# Mutating a minibinder against an AraC effector-binding domain

The target is an AraC effector-binding domain-containing protein from Nocardioides.

Target sequence, possibly a single domain of the protein: MEHEITVVDLTEQPTAVVRDRAAPETISDVLGRSFGSVARAAAGQGRQITGPPFARYHTMDASGWELEAGFPVDAPVVADGPVEPSTLPACRAARLVHVGPYDTVGGKAWNEASAWLSEHGYAATEAPWESYLDEPDVERPRTVILMPFA

Starting minibinder sequence: SEDFDEYVKKLNDDKLEDFMVRALYSYALAYNRAKEDGDFDEAKEVLEELLEVIKIFKKHFKKRGMSELFEHNVKNVIRLFR

A model of the two together, with the target as the first chain:
């Protein structure tokens, strides 16, 4: 199924994250623990969560991905155990919404977005991220994908 | 590597496709960053690792009758390399 791809202009967004490694069979557990840790730390510091949880995929090797996972926040957190302040970049990005199982996001949405970028002559510029709009047990979860480009 | 081949072997079809597309995207970013930085040695190492990774994915997609899907996914992502 074809995704509708739009171009958005994003401003820099403070985030609170856990940095970790994950693999296809561990990603759900890694994200769940990370989101829980970040939410507790943000609440403990009086920070407001300003959007859905997200994961940003930085590098990949034989053992999986290096990622950061957490929430956008209204102001930077102070580092607290595994929870650290971070940011999502100010950038132009391709935005699309995928509806379906989380393990179909890459083959469907990332693939389609990659084709769109290349067809328009755009270069991938920064690590992309996904925002998870629904709780883990929803039958048809929505995932927003942001792919920065130039 | 032997560890990567065994890992890929265990993935179901959706996870295999998902993993490959995300991996190729990650290699494209690493390559583009290295070239932008003028780090030719790093860019070369990224490409060498990519070629090994692609051979492993291609083998497993072929074993599952998914060769057309492999070619489609690689085509779409490889064009992001600068």

All structures and effects on binding described here are predicted by computation, and none has been measured.

1. The starting design serves as the baseline for a variant with four mutations: Tyr7 to Gln, Glu17 to Lys, Phe19 to Trp and Arg22 to Ser. Binder Tyr7 lies against target Ala23, Pro24 and Glu25, with a hydrogen bond to the last. In the binder's second helix, Glu17 touches target Gly107, and Phe19 meets target Pro24, Met60 and Trp65. Arg22 rests on target Trp65, Gly106 and Trp110 and forms a salt bridge with Glu130. The result is a large predicted loss, and the binder can no longer be placed reliably on the target. Removing the salt bridge is a plausible cause, but the four effects cannot be separated.

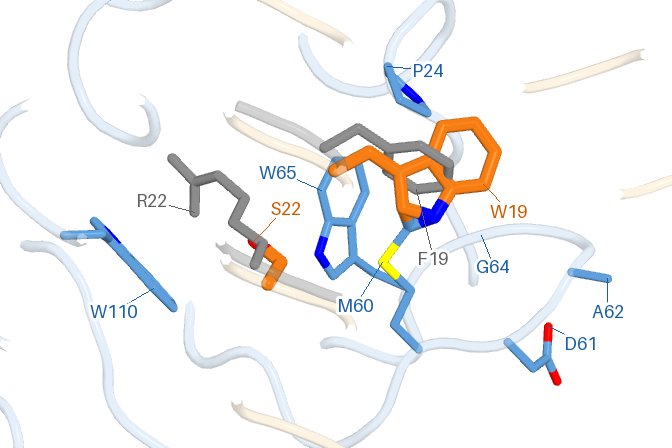
Phe19 to Trp and Arg22 to Ser, with old side chains in gray, new ones in orange and target residues, including Pro24, Met60, Trp65 and Trp110, in blue. Dashes in these pictures mark polar contacts in a single prediction; some don't hold up in repeat predictions, and the text doesn't count them.

2. Val21 to Trp enlarges a second-helix side chain that sits against target Gly106, Trp110 and Asn111. This variant comes out far behind in the prediction. The indole touches target Gly106, Gly107, Asn111 and Ser114 but not Trp110, and binder Asn76 stops packing against target Asn111. The helix probably runs too close to the target here to accommodate so large a ring.

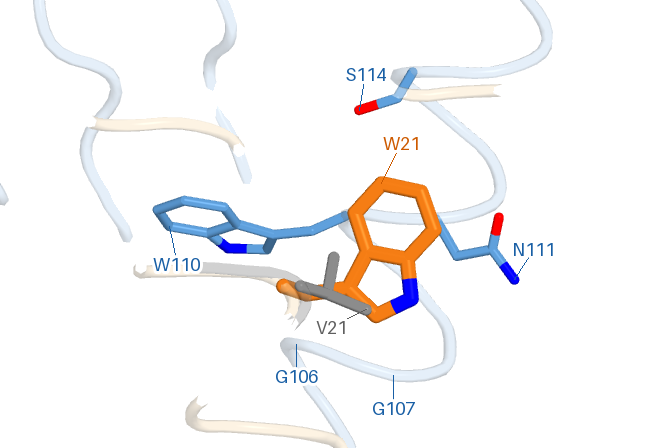
Val21 to Trp beside target Gly106, Gly107, Trp110, Asn111 and Ser114.

3. Asp18 to Asn removes a charge from the second helix, where the aspartate touches target Asp103 and Gly106 and hydrogen-bonds to the Gly106 backbone. The mutation is predicted to be harmless but offers no advantage, so the baseline stands. Asparagine keeps both the Asp103 contact and the hydrogen bond, while binder Asp14 settles against target Asp103. A neutral polar group appears to serve as well as a carboxylate here.

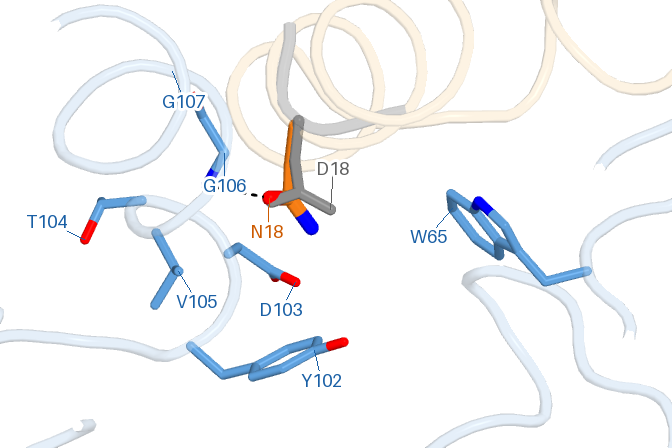
Asp18 to Asn near target Trp65 and the stretch from Tyr102 to Gly107.

4. Tyr25 to Ala strips the ring from a second-helix residue that contacts target Trp110, Ala124, Pro128 and Met147. It is predicted to be severely damaging. No dependable bound arrangement emerges, and the baseline keeps its tyrosine. These target residues form a hydrophobic patch, which a lone methyl group is presumably too small to cover.

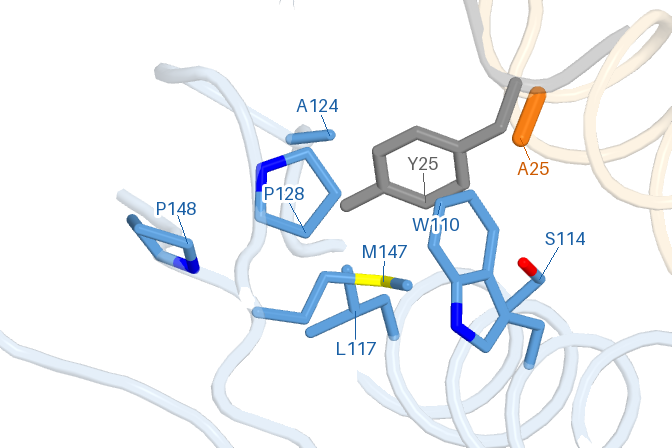
Tyr25 to Ala among target residues including Trp110, Ala124, Pro128 and Met147.

5. This variant combines Phe4 to Tyr, Ser26 to Asp, Glu49 to Lys and Arg79 to Val, one in each binder helix. Phe4 leans on target Met60 and Ala62, and Arg79 on target Ser118. Ser26 only grazes target His58 and Met60, as Glu49 does target Asp61. Together the mutations give a predicted loss and are dropped. Tyr4 trades target Met60 for Asp61, Asp26 meets target Thr59 and Met60 and hydrogen-bonds to the Met60 backbone, Lys49 finds no lasting partner, and Val79 stays on target Ser118. No single mutation can be blamed, but the case shows that an added hydrogen bond does not guarantee improvement.

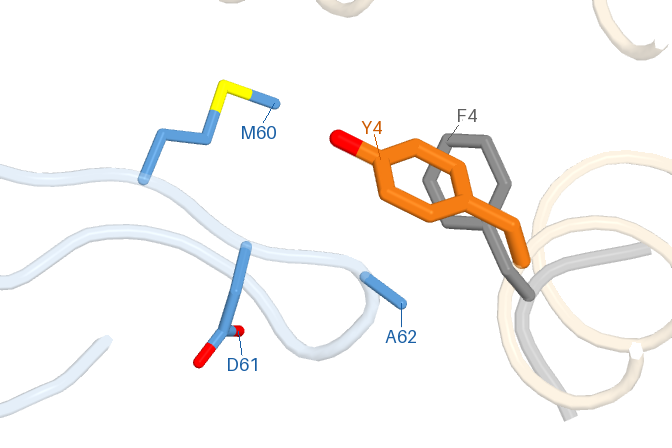
Phe4 to Tyr next to target Met60, Asp61 and Ala62.

6. Tyr7 to Phe, Asp14 to Asn, Arg22 to Trp and His72 to Met are made together. In the baseline, Tyr7 hydrogen-bonds to target Glu25, Asp14 in the second helix lies near the like charge of target Asp103, Arg22 pairs with target Glu130, and His72 in the fourth helix brushes target Asn111. The predicted loss is large, leaving the binder's position uncertain. As in variant 1, the positive charge facing Glu130 is gone, which casts suspicion on binder position 22 without isolating it.

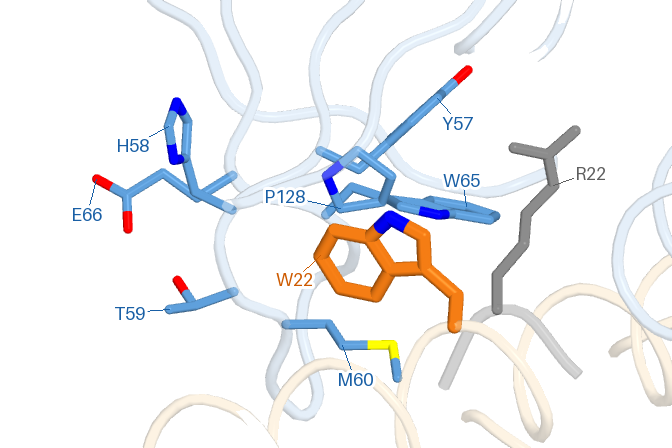
Arg22 to Trp with target residues including Tyr57, His58, Met60, Trp65 and Pro128.

7. Phe19 to Met puts a flexible chain in place of the ring that touches target Pro24, Met60 and Trp65. The variant comes out about level in the prediction and is not adopted. Methionine retains only Pro24, while binder Asp14 and Lys15 pick up contacts with target Asp103 and Pro24, respectively. These may compensate, or a nonpolar side chain on Pro24 may be most of what the position needs.

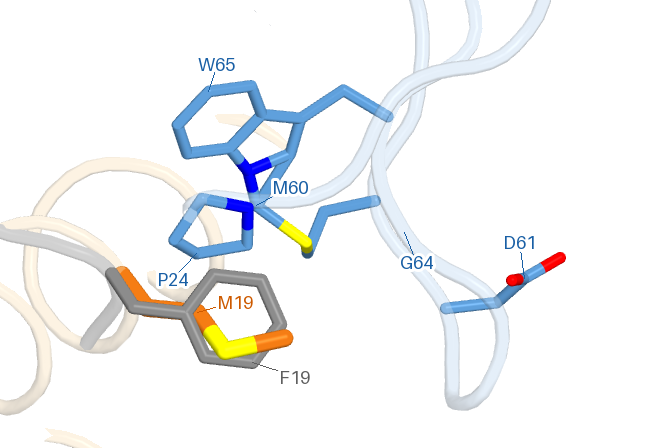
Phe19 to Met near target Pro24, Met60, Asp61, Gly64 and Trp65.

8. Tyr7 to Leu changes the first-helix residue that lies along target Ala23, Pro24 and Glu25 and hydrogen-bonds to the glutamate. A predicted gain follows, and this variant becomes the baseline. Leucine contacts target Pro24 and Ser63, and binder Leu11 now reaches target Glu25. The hydrogen bond seems dispensable, and the smaller aliphatic side chain may let this end of the binder sit better against the target's loops.

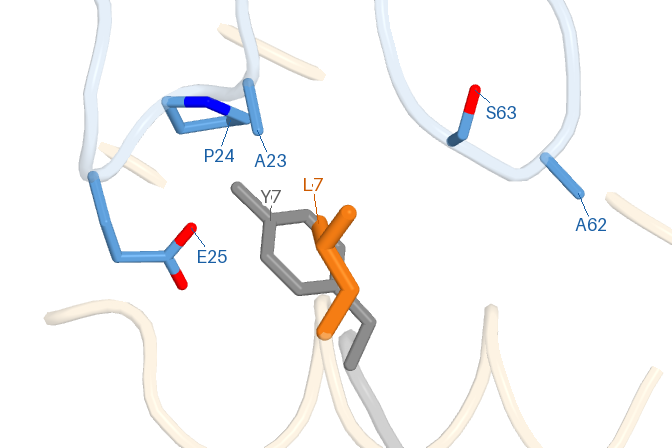
Tyr7 to Leu with target Ala23, Pro24, Glu25, Ala62 and Ser63.

9. Tyr25 to Ile places a branched aliphatic residue where the ring meets target Trp110, Ala124, Pro128 and Met147. The mutation is predicted to be tolerated, with no gain, so tyrosine stays. Isoleucine holds on to Trp110 and Met147, although binder Leu11 slips off target Glu25. Set beside the alanine of variant 4, this suggests that the position needs hydrophobic bulk but not necessarily an aromatic ring.

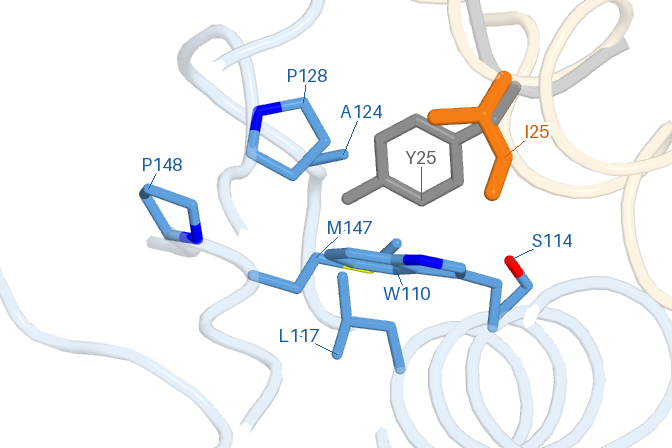
Tyr25 to Ile facing target residues including Trp110, Leu117, Pro128 and Met147.

10. Asn76 to Trp alters a fourth-helix residue that hydrogen-bonds to target Asn111 and lies against both Asn111 and Ala115. The variant comes out behind in the prediction. Tryptophan touches target Ala115 and Glu119 but leaves Asn111, and binder Leu11 again loses target Glu25. The added surface probably fails to repay the loss of a well-matched pair of amides.

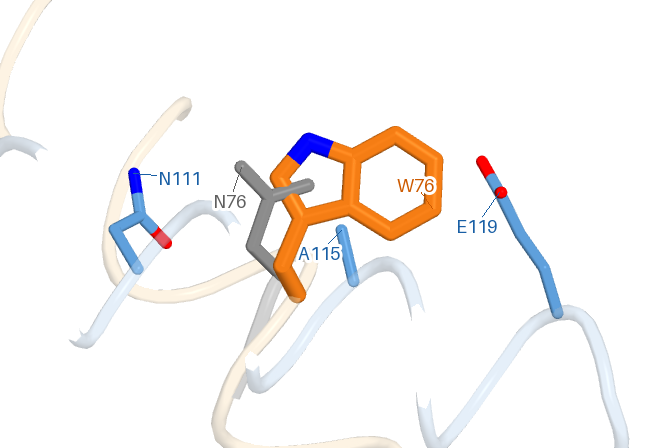
Asn76 to Trp beside target Asn111, Ala115 and Glu119.

11. Lys10 to Arg preserves the charge of a first-helix residue that touches target Glu25. The prediction is essentially unchanged, and lysine is retained. Arginine does form a salt bridge with Glu25, but an ion pair can be worth little when water competes for both partners, as it may here.

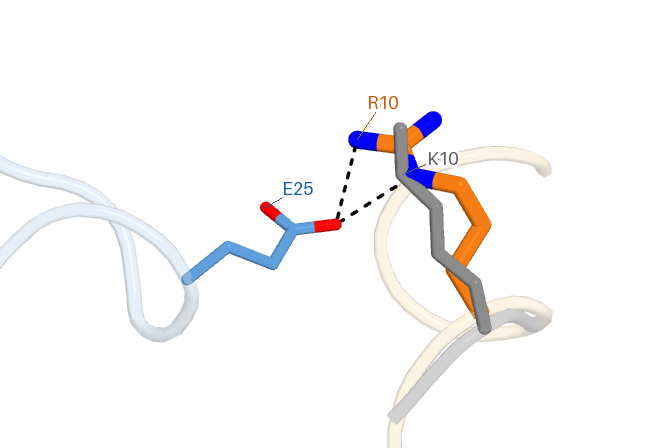
Lys10 to Arg opposite target Glu25.

12. Arg22 to Ala truncates the side chain that, in the current baseline, runs against target Trp65 and Trp110 and pairs with Glu130. This is predicted to be very harmful. Alanine keeps only Trp65, and the binder shifts. Its Leu7 gains target Ala62, and its Asp18 gains target Gly107 and a hydrogen bond to Asn111, while its Phe4 leaves target Met60 and its Leu11 leaves target Pro24 and Glu25. Such widespread movement after one mutation suggests that the long, positively charged side chain anchors the interface.

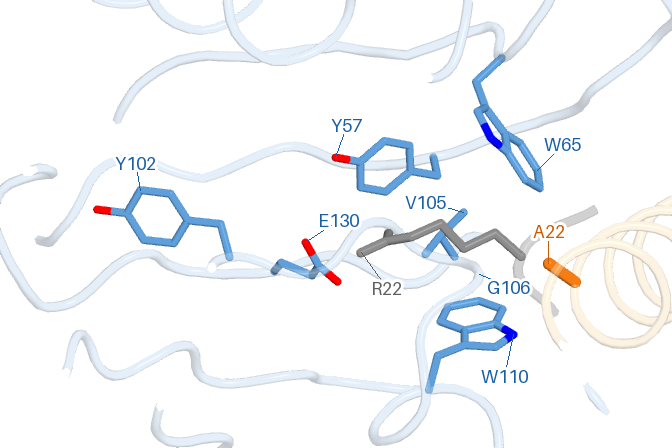
Arg22 to Ala among target residues including Tyr57, Trp65, Trp110 and Glu130.

13. Asp14 to Tyr introduces a ring early in the second helix, where the aspartate now touches target Asp103. The variant falls far behind in the prediction and yields no trustworthy complex, so there are no new contacts to explain the result. Removing one of two neighbouring negative charges might look attractive, but tyrosine may be too bulky, or aspartate may stabilize the start of the helix, as it often does.

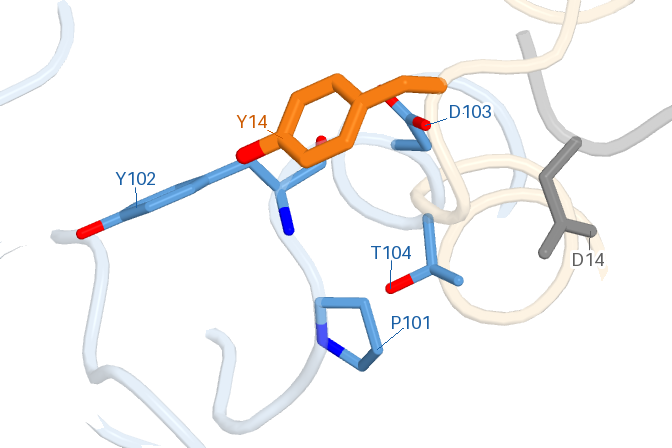
Asp14 to Tyr, laid onto the baseline's pose, with target Pro101, Tyr102, Asp103 and Thr104.

14. Leu11 to Ser affects the loop between the binder's first two helices, where leucine covers target Pro24 and Glu25. The outcome is a predicted loss. Serine scarcely reaches either residue, although binder Leu7 adds a contact with target Ala23. A small polar side chain is probably a poor match for the nonpolar proline ring.

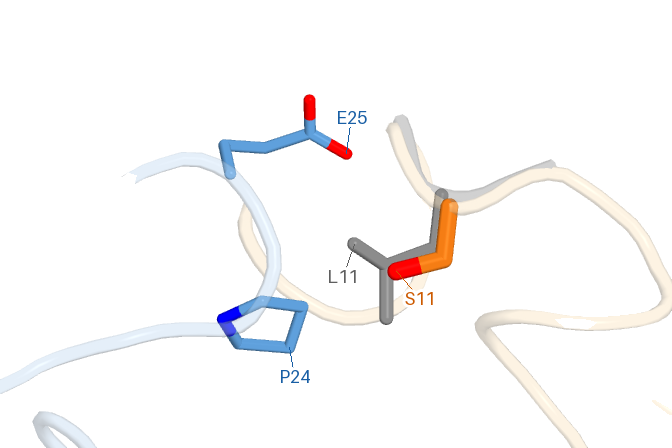
Leu11 to Ser next to target Pro24 and Glu25.

15. Arg22 to Lys exchanges guanidinium for ammonium on the side chain that contacts target Trp65 and Trp110 and bridges to Glu130. The variant comes out ahead in the prediction and becomes the baseline, carrying Leu7 with it. Lysine keeps all three interactions and also touches target Tyr57 and Gly106. Its slimmer tip may fit these aromatic surroundings better while supplying the charge and reach that alanine lacks.

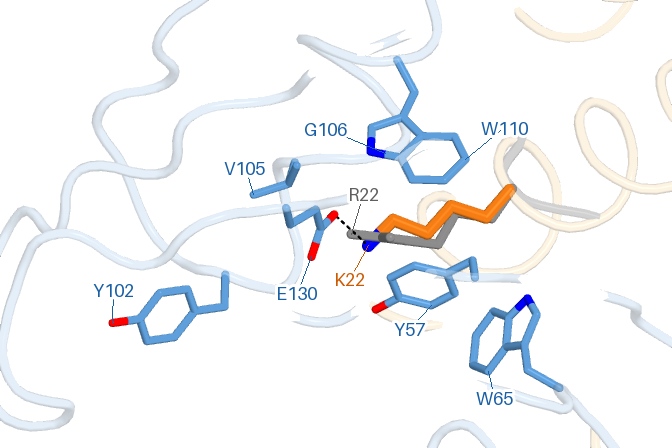
Arg22 to Lys with target residues including Tyr57, Trp65, Gly106, Trp110 and Glu130.

16. Ala23 to Val, Ser26 to Gly and Glu36 to Arg in the second helix accompany Arg79 to Gly in the fourth. Binder Ala23 rests on target Met60, Ser26 skims target His58, Met60 and Trp65, Glu36 has no consistent partner, and Arg79 touches target Ser118. The set is predicted to be advantageous and is kept. Val23 meets target Asp61 and Trp65, Gly26 grazes target Met60, Arg36 forms a salt bridge with target Glu126, and the Gly79 backbone hydrogen-bonds to target Ser118. Binder Tyr27 and Arg33 gain contacts with target Asp61 and Thr125, respectively, and binder Asn32 hydrogen-bonds to the backbone of target Ala124. In exchange, binder Asp18, Phe19 and Lys22 give up target Asp103, Met60 and Gly106, respectively. Engaging more of the second helix may explain the gain, though no one mutation can take the credit.

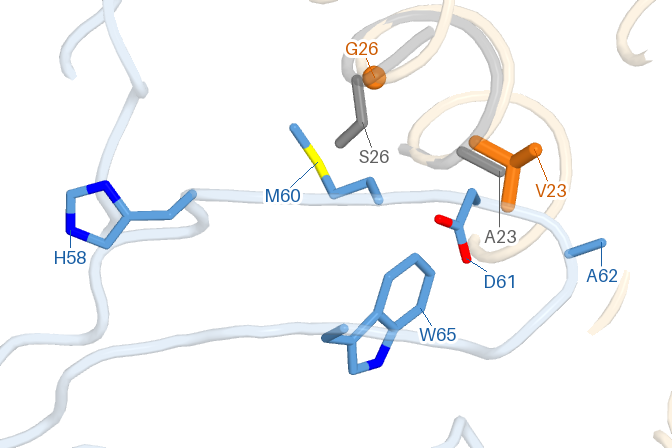
Ala23 to Val and Ser26 to Gly near target His58, Met60, Asp61, Ala62 and Trp65.

Variant 16 is the best design overall and comes out far ahead of the start in the prediction, with a confidently modelled interface. It carries Tyr7 to Leu, Arg22 to Lys, Ala23 to Val, Ser26 to Gly, Glu36 to Arg and Arg79 to Gly.

Final minibinder sequence: SEDFDELVKKLNDDKLEDFMVKVLYGYALAYNRAKRDGDFDEAKEVLEELLEVIKIFKKHFKKRGMSELFEHNVKNVIGLFR

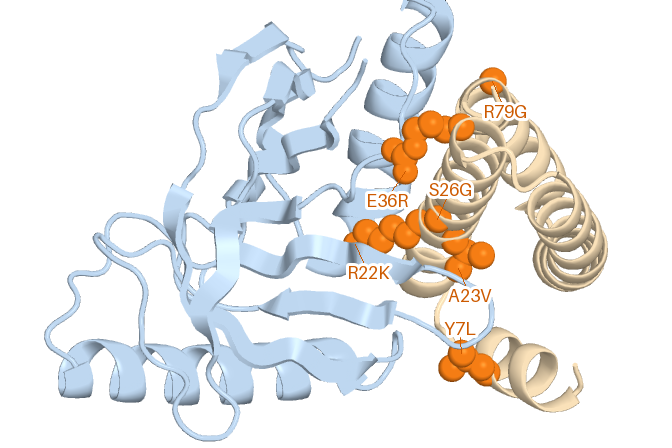
The whole final complex, with the target in pale blue, the binder in pale orange and side chains that differ from the start as orange spheres.

Against this target, the predictions favor a binder whose second helix supplies two anchors. One is a long, positively charged side chain at position 22, with lysine preferred to arginine, lying against target Trp65 and Trp110 and pairing with Glu130. The other is a substantial hydrophobic residue at position 25, either tyrosine or isoleucine, covering target Trp110 and Met147.

Around these anchors, the predictions favor leucines at binder positions 7 and 11 against target Pro24, a compact valine at 21, aspartate over tyrosine at 14, and asparagine at 76 to hydrogen-bond with target Asn111. Binder Val23, Gly26, Arg36 and Gly79 are supported only as a group. There is latitude for Lys or Arg at 10, Asp or Asn at 18, and Phe or Met at 19. The mutations to avoid, on these predictions, are those that trim either anchor to alanine, put serine at 11, or introduce a large aromatic ring at 14, 21 or 76.